The target is a carbon monoxide dehydrogenase from Ornithinimicrobiaceae, possibly a single domain of it. The site combines a proline- and glycine-containing loop with nearby strands and a short stretch of helix, and the binder is a nanobody (VHH). All structures and binding outcomes here are computed predictions, and none comes from an assay.

Target sequence: MSPQHEVRVQRRVEAPAGAVWEVITDLERAQERLSQVTDLHVITPGPYAIGTGWRETRRMMGASDTQEIWVVDNDPERRTETEARSGNTTYRTVLTLEPLAESDATLLTVHFSASTPDPRALQRLALRVVGPLGLKLTEKALRTELDDIAAAAEGLHAR

Starting nanobody: EVQLVESGGRLVRTGGSLRLSCAASGFTRSDYRIGWFRQAPGKEREVVAAINWNSGSTWHADSVKGRFTISRDNAKNTVYLQMNSLKPEDTAVYYCAASEFRINVKSGYSYWGQGTQVTVSS

Predicted complex (target, then binder):
């Protein structure tokens, strides 16, 4: 039972997977590259891997929200999965990179989901995230994120 | 229980070199990160380098790239910080710290040594 809690957005990026990966994993440059991030503090400095954590503040829809994000699964240049918690709700973001044949391009996919152990909270979450208004706002935010990643990666590749 | 013991801090001249050691013991898991931090008088503690023990992957802060190198010796359970081209602004107490990913991912570096003083004179 996953469709009511999930949003998936894709973007063709005119850069190889290595350049896309560098943008995704360079937390020190994230604030200058990602337009929705207004502040970022790395909690666990070191190589990007399972257990890397940071705190970020995002402005979305006129409001600011601060979350701690942690890497829970990681396959370099192919896939990274992060988690944030708010109360009893867990938000998961999976970024996947698929090199496109016969090109210097990458298909970048974000899969966003939310879950909670409390069945009553699950219904409230579905209305906020995947209800009619929440779904459109979530998709817009994710598309902006992928557009920012693409612009930065294409900029690295052009050099 | 995890224990970290730093050694090697001393007085050196500007442009000199120094190697710090961090002897680690008590780890029961293979998924951890060891970092070198420093704190100068009146300043906040800052990370200078880190290494993921399992993969051997390293990271260095911009302020020390090209001058400091973190490394490990698996046989001795020891992490080193090779410091070259030292400057007066490198003067600080240097700490070794560890983060166990699966236990303390949300709290960061949870195990700390007592520190070793490095002083760089002009």
């Amino acid at each position: 039972m996953s469709p009511q809690h999930e949003v998936r957005v894709q973007r063709r990026v005119e850069a190889p997977a290595g350049a896309v990966w560098e943008v995704i994993t360079d937390l020190e440059r994230a604030q200058e590259r990602l337009s929705q991030v207004t502040d970022l503090h790395v909690i666990t400095p070191g190589p990007y891997a399972i257990g890397t954590g940071w705190r970020e503040t995002r402005r979305m829809m006129g409001a600011s929200d601060t979350q701690e994000i942690w890497v829970v699964d990681n396959d370099p240049e192919r896939r990274t999965e992060t988690e944030a918690r708010s109360g009893n709700t867990t938000y998961r973001t999976v970024l996947t990179l698929e090199p496109l044949a016969e090109s210097d391009a990458t298909l970048l996919t974000v899969h966003f989901s939310a879950s909670t152990p409390d069945p009553r909270a699950l219904q409230r979450l579905a209305l906020r995230v995947v209800g009619p208004l929440g779904l459109k706002l979530t998709e817009k935010a994710l598309r902006t994120e992928l557009d920012d990643i693409a612009a930065a990666a294409e900029g690295l590749h052009a050099r | 229980e995890v224990q970290l013991v730093e050694s090697g801090g001393r007085l050196v001249r500007t442009g000199g070199s120094l190697r710090l050691s961090c002897a680690a013991s008590g780890f029961t898991r293979s998924d951890y990160r060891i970092g070198w931090f420093r704190q100068a008088p009146g300043k906040e503690r800052e990370v200078v380098a880190a290494i993921n023990w399992n993969s051997g992957s390293t990271w260095h802060a911009d302020s020390v790239k090209g001058r400091f190198t973190i490394s490990r010796d698996n046989a001795k359970n020891t992490v080193y910080l090779q410091m070259n081209s030292l400057k007066p602004e490198d003067t600080a107490v240097y700490y070794c710290a560890a983060s166990e990913f699966r236990i303390n991912v949300k709290s960061g570096y949870s195990y700390w040594g007592q520190g070793t003083q490095v002083t760089v004179s002009s």

Numbering is sequential along each chain and follows no antibody scheme. In the starting design, the first lead, framework V47 rests on target P45, while N52, S57 and W59 of CDR2 gather around target P47. R33 of CDR1 hydrogen-bonds to the target, and CDR3 contributes F101, K106 and Y109. Framework D62 lies near target E28, another negative charge.

## Variant 1

R33->M/W59->T is predicted to impair binding. In the lead, R33 hydrogen-bonds to target T52 and the backbone of target P47, while W59 covers target G46 and P47. Methionine cannot reproduce those bonds, and threonine offers much less surface than tryptophan. Either loss could matter, but the variant has no reliable pose from which to read new contacts.

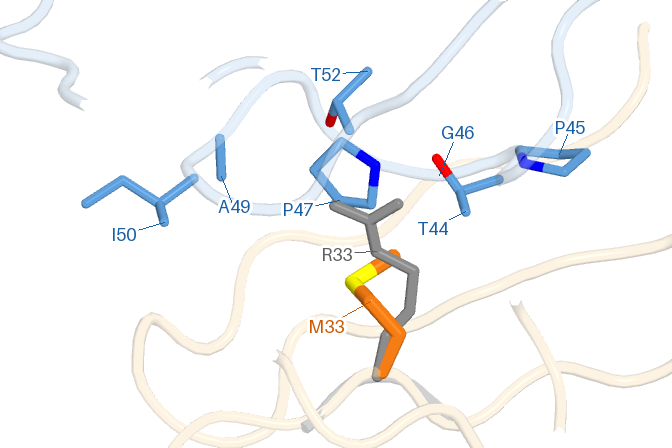
R33->M overlaid on the lead's pose near target P47 and T52, with the old side chain gray, the new one orange and target residues blue. Only one of the repeated predictions is pictured each time, with dashes for its possible hydrogen bonds; the text goes by what most predictions agree on, which may be fewer bonds.

## Variant 2

F101->Y/Y109->I, both in CDR3, gives a poorer predicted binder. F101 lies against target I50 and G51, and Y109 rests on target T44 and P45, hydrogen-bonding to the proline's backbone. The variant cannot be placed with confidence. Isoleucine lacks both ring and hydroxyl, a plausible cost, though the hydroxyl added at 101 may also contribute.

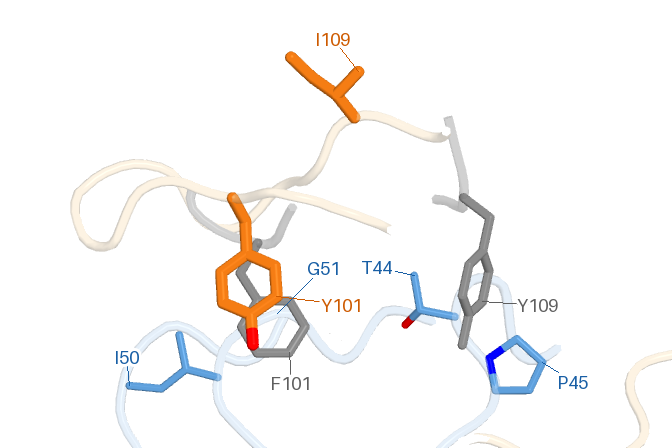
F101->Y/Y109->I overlaid on the lead's pose, with target T44, P45, I50 and G51.

## Variant 3

With I103->S/K106->R in CDR3, the modelled interface improves greatly. I103 has no consistent partner, whereas S103 sits against target V72. R106 keeps the lysine's contacts, lying on target W70 and forming a salt bridge with target E83. The small serine may let the loop settle closer, and arginine's flat, charged end may suit the tryptophan ring, but their effects cannot be separated. The gain comes despite binder K65 now approaching the similarly charged target R29. This variant becomes the current lead.

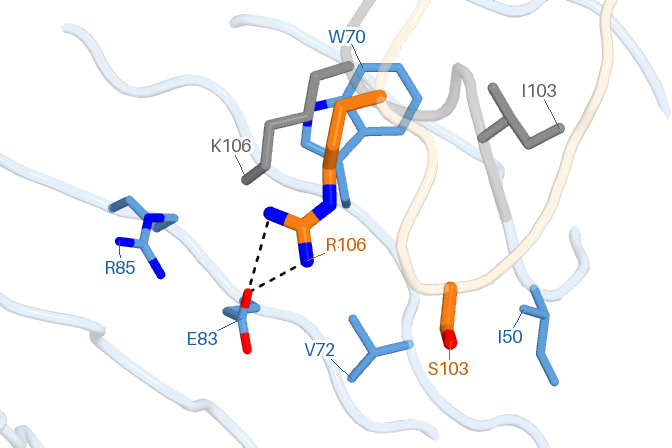
I103->S/K106->R with target W70, V72, E83 and R85.

## Variant 4

R102->N/G108->L is predicted to impair binding severely. In the lead's CDR3, R102 grazes target I50 and G51, and G108 grazes target I43 and T44. The variant docks differently, with L108 against target G51, W70 and V72, and N102 just reaching that tryptophan. Leucine may be too bulky for the original arrangement, so its new contacts could come at the expense of the overall fit.

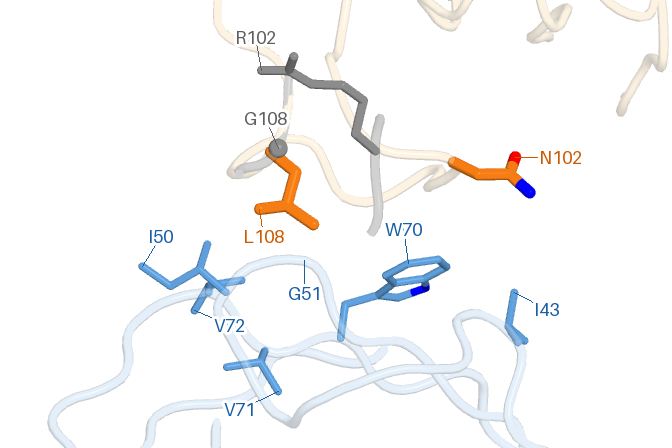
R102->N/G108->L near target G51, W70 and V72, with the lead overlaid on the variant's pose.

## Variant 5

The CDR2 pair A50->I/N52->P makes a much poorer predicted binder, with no dependable pose. Binder A50 sits at the edge of contact with target P45, G46 and P47, and binder N52 leans on that last proline. Isoleucine may crowd the target loop, while a proline at 52 could distort the CDR2 backbone.

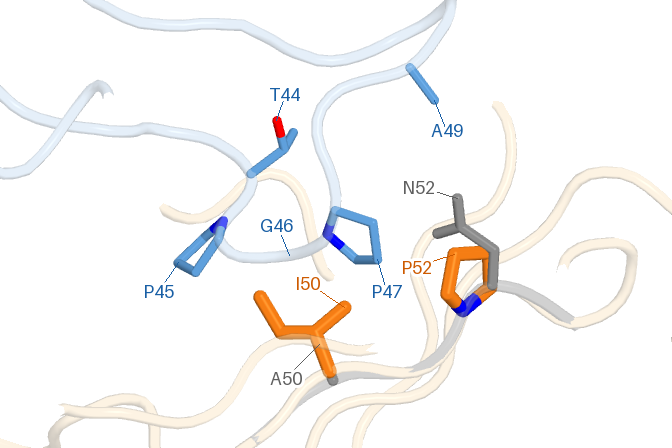
A50->I/N52->P overlaid on the lead's pose beside target P45, G46 and P47.

## Variant 6

The modelled interface deteriorates sharply with A50->R/R106->I. Isoleucine cannot keep the salt bridge from R106 to target E83, and arginine brings a long, charged chain to where alanine only skims the target loop. Both are plausible costs, although the variant's placement is too uncertain to confirm either.

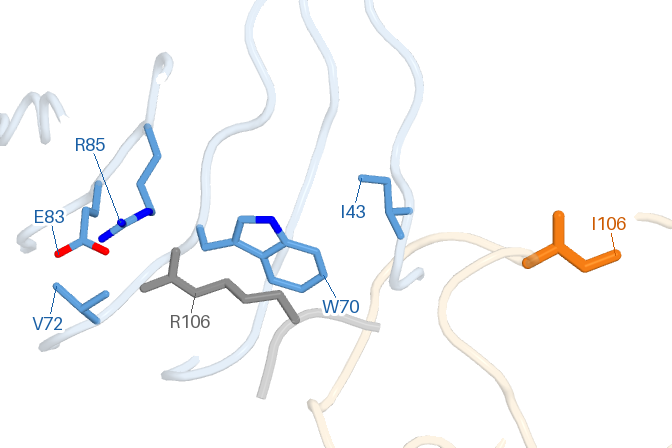
R106->I overlaid on the lead's pose near target W70 and E83.

## Variant 7

V105->A/Y109->V is a far poorer predicted binder, and no clear pose emerges. V105 in CDR3 only brushes target W70, whereas Y109 both covers target T44 and P45 and supplies a hydrogen bond. Shortening that tyrosine to valine seems the likelier cause, though it is not tested alone.

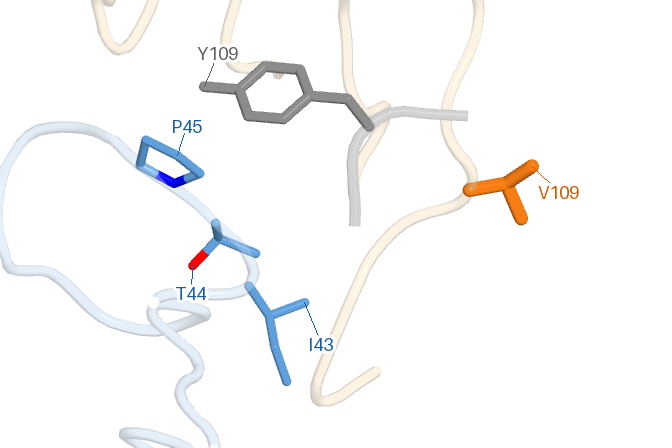
Y109->V overlaid on the lead's pose beside target I43, T44 and P45.

## Variant 8

S57->T/S103->M is predicted to impair binding. T57 rests on target P47 just as serine does, but M103 loses the contact with target V72 and finds no stable substitute. Binder K65 is no longer near target R29, yet that does not compensate. The pattern suggests that a long side chain fits poorly at 103, without excluding a cost from threonine.

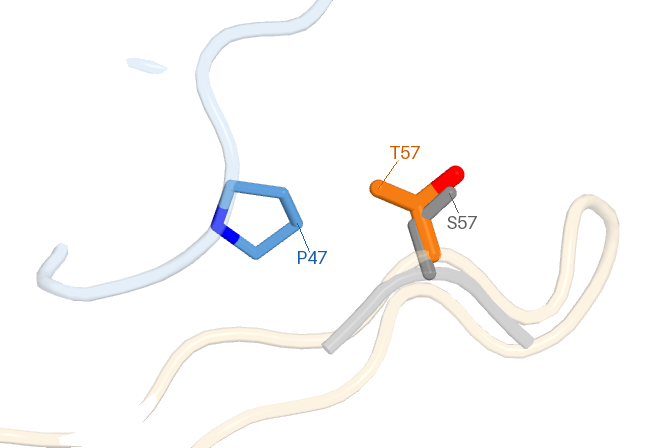
S57->T beside target P47.

## Variant 9

With F101->V/R106->F, the modelled interface deteriorates greatly and the docking becomes uncertain. In the current lead, F101 lies over target G51, which the shorter valine may not reach. Phenylalanine at 106 could in principle stack on target W70, but it has no charge to pair with target E83.

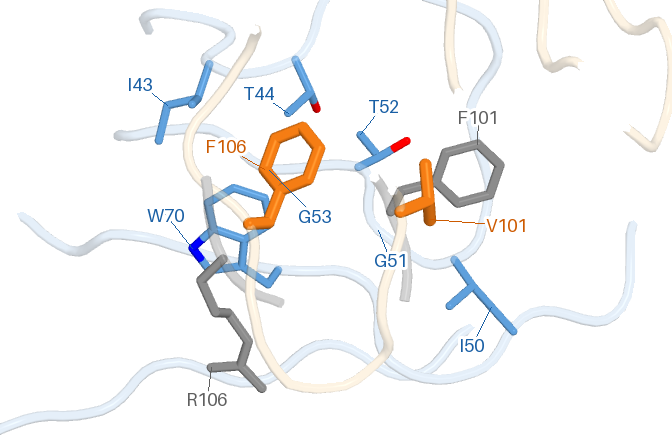
F101->V/R106->F overlaid on the lead's pose, with target I50, G51 and W70.

## Variant 10

N54->S/S103->Y yields a much poorer predicted binder whose position is unresolved. N54 in CDR2 has no lasting target contact, so suspicion falls on S103, which sits against target V72. A tyrosine ring may be too large there, consistent with serine faring better than isoleucine or methionine in the earlier pairs.

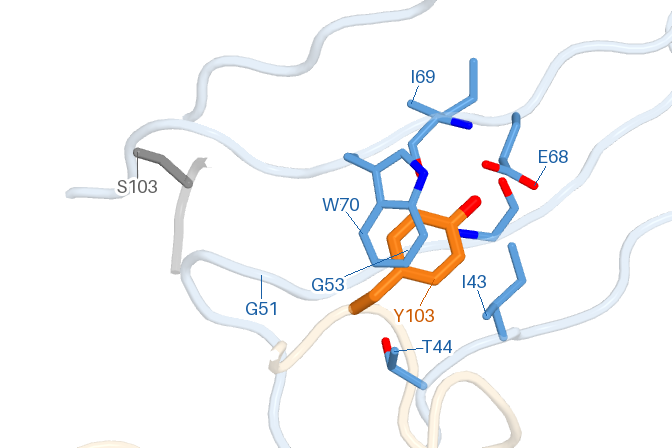
S103->Y overlaid on the lead's pose near target G51, W54 and W70.

## Variant 11

R102->M/S107->L is predicted to impair binding strongly. Both CDR3 residues make only glancing contacts in the lead, R102 with target I50 and G51, and S107 with target T44 and W70. These do not explain so large a loss, and the variant offers no trustworthy pose. The two polar residues may help maintain the shape of CDR3.

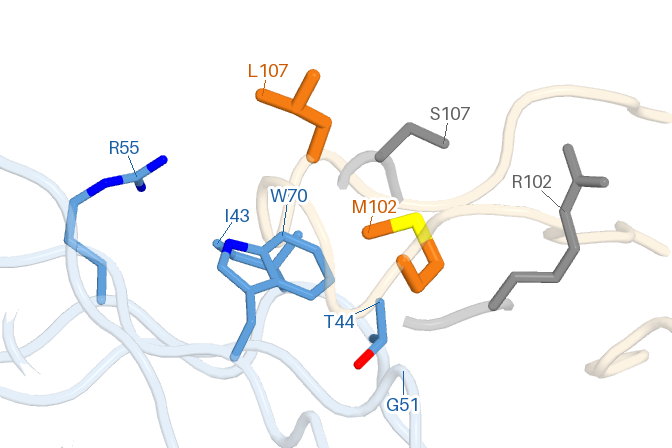
R102->M/S107->L overlaid on the lead's pose, with target T44, G51 and W70.

## Variant 12

Under W59->Y/Y109->F, the modelled interface deteriorates markedly, leaving no reliable pose. W59 in the lead spans target E28, G46 and P47, and tyrosine offers a smaller ring. Phenylalanine at 109 lacks the hydroxyl that presumably bonds to the backbone of target P45. Aromatic character alone appears insufficient at one or both positions.

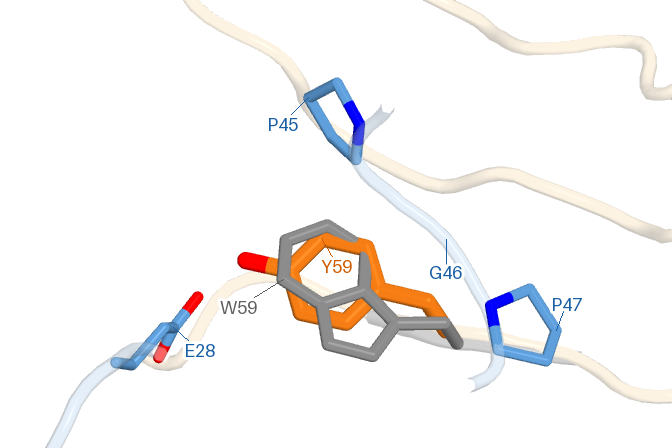
W59->Y overlaid on the lead's pose near target E28, G46 and P47.

## Variant 13

N52->K/Y109->R is a far poorer predicted binder and cannot be docked convincingly. N52 and Y109 rest on target P47 and P45, respectively. Long, positive side chains probably suit these nonpolar rings badly, since partly burying a charge is costly without an opposite charge to meet it.

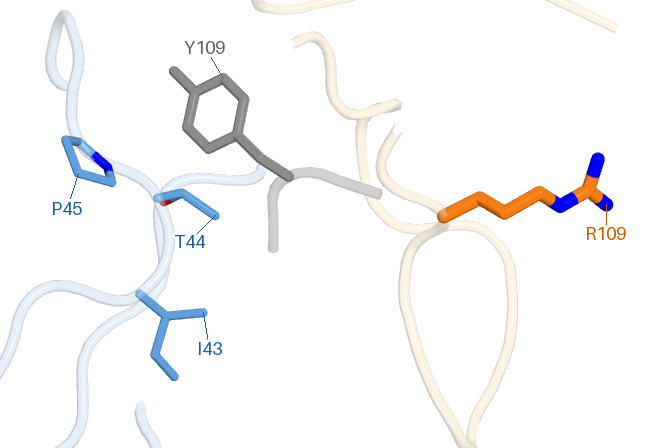
Y109->R overlaid on the lead's pose beside target T44 and P45.

## Variant 14

F101->Y/Y109->V is predicted to impair binding heavily. A hydroxyl is added to the ring facing target G51, and the tyrosine covering target T44 and P45 is removed. The new contacts are uncertain, but variant 7 shares the valine and the outcome, which points toward position 109.

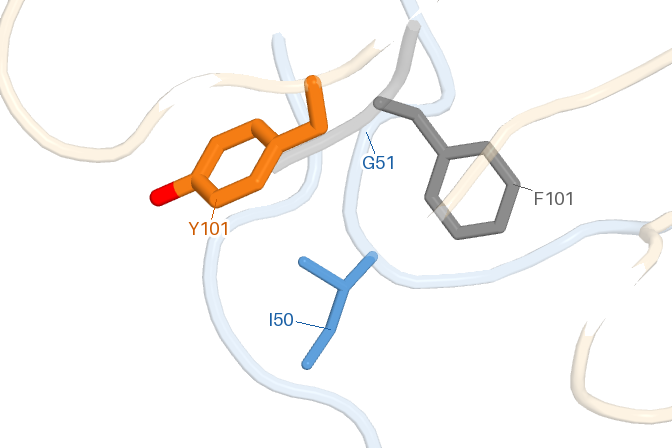
F101->Y overlaid on the lead's pose beside target I50 and G51.

## Variant 15

R33->G/S107->I produces a much poorer predicted binder with no settled placement. In this lead, R33 makes only light contact, spread along the target from T44 to T52. Glycine may leave a gap there and loosen CDR1. Isoleucine at 107, like leucine earlier, may crowd the space near target T44 and W70.

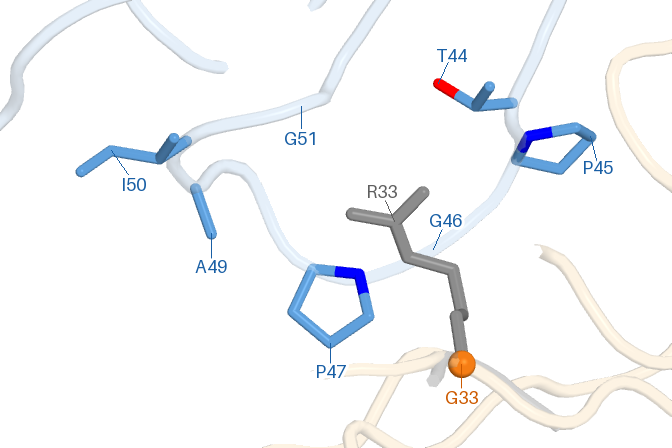
R33->G overlaid on the lead's pose, with target T44, P47 and G51.

## Variant 16

With N52->L/S99->Q, the modelled interface improves. L52 keeps the contact with target P47 and offers it a nonpolar surface. In CDR3, S99 only just reaches target T44, whereas Q99 lies against it and hydrogen-bonds to the backbone of target G51. Better matching to the proline, longer polar reach, or both may account for the gain.

Binder W59 also picks up target P45, and binder K65 is no longer close to target R29. S103 loses its contact with target V72, so that contact appears dispensable. This variant becomes the current lead.

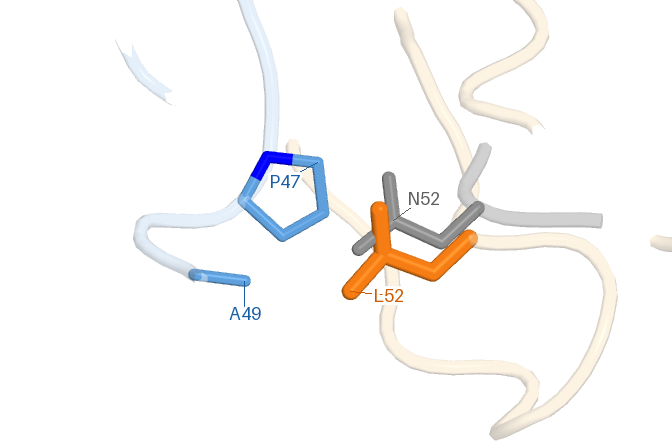
N52->L beside target P47 and A49.

## Variant 17

R106->K/Y109->D is predicted to impair binding severely, and the pose becomes unreliable. R106 lies on target W70 and pairs with target E83, although it is also near the positive target R85. Lysine makes both favorable contacts in the starting design, so the stronger suspect is the short, charged aspartate replacing the ring on target P45. Lysine may still add to the loss.

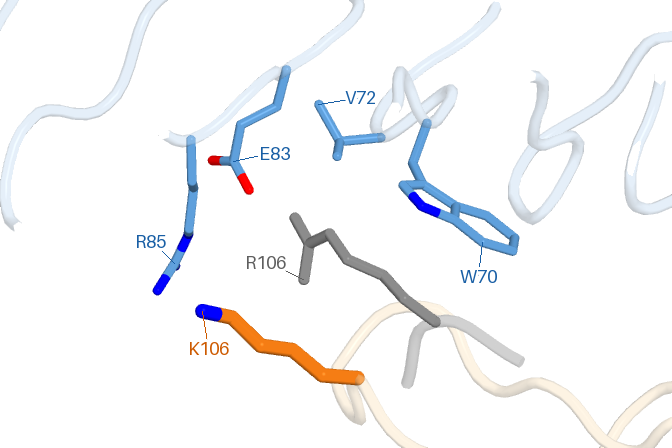
R106->K overlaid on the lead's pose near target W70, E83 and R85.

## Variant 18

F101->L/G108->A leaves predicted binding about the same. L101 only skims target A49, I50 and G51, where phenylalanine rests on the latter two. A108 keeps glycine's light contacts with target I43, T44 and W70. Elsewhere, binder R33 settles against target G46 and P47, and L52 reaches target A49, while binder D62 loses a salt bridge to target R29. These shifts may offset one another, and neither replacement is carried forward.

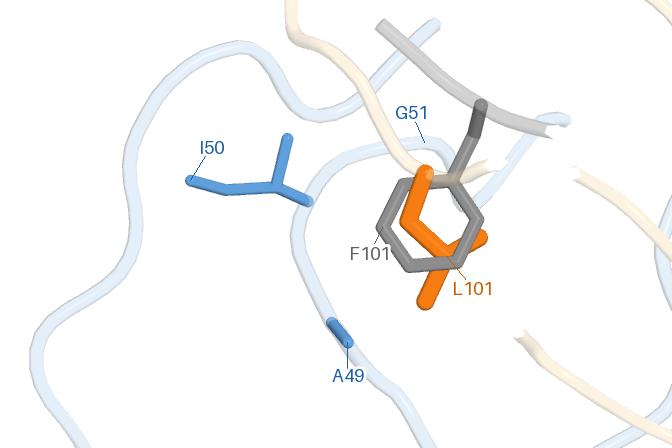
F101->L beside target A49, I50 and G51.

## Final design

The best design overall is variant 16, carrying N52->L/S99->Q/I103->S/K106->R relative to the start. It is a far better predicted binder than the starting nanobody, and its interface is modelled with moderate confidence.

Final sequence: EVQLVESGGRLVRTGGSLRLSCAASGFTRSDYRIGWFRQAPGKEREVVAAILWNSGSTWHADSVKGRFTISRDNAKNTVYLQMNSLKPEDTAVYYCAAQEFRSNVRSGYSYWGQGTQVTVSS

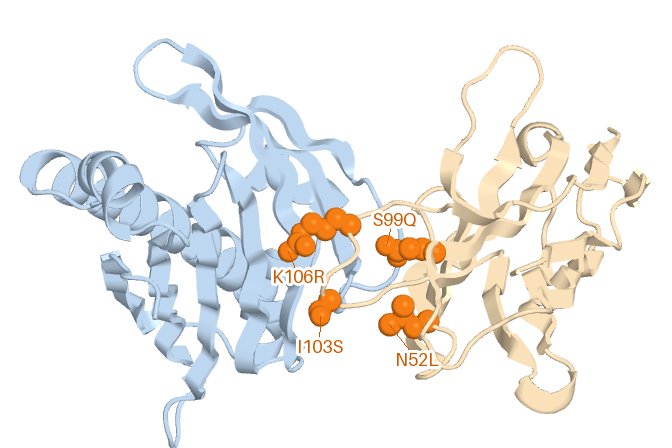
The final complex, with the target pale blue, the binder pale orange and side chains that differ from the start as orange spheres.

## What the predictions favor

Every replacement comes as part of a pair, so preferences at single positions are inferences. Around the target loop from T44 to G51, the predictions favor nonpolar cover combined with hydrogen bonds to the backbone. Binder V47, L52, S57 and W59 surround the prolines, while R33, Q99 and Y109 bond to the backbones of target P47, G51 and P45, respectively. At binder position 101, phenylalanine covers target I50 and G51, and leucine is tolerated alongside alanine at 108.

On the strands, the predictions favor a long, positive side chain at binder position 106, arginine in the best design, to meet both target W70 and E83. Small residues appear to suit binder positions 50, 103, 107 and 108, and acidic D62 pairs with target R29 on the helix.

The predictions argue against adding bulk at those small positions, removing the charge at 106, trimming R33 or W59, or placing proline or lysine at 52. Most consistently, they favor keeping Y109: every variant that replaces it is a poorer predicted binder, even the one with phenylalanine.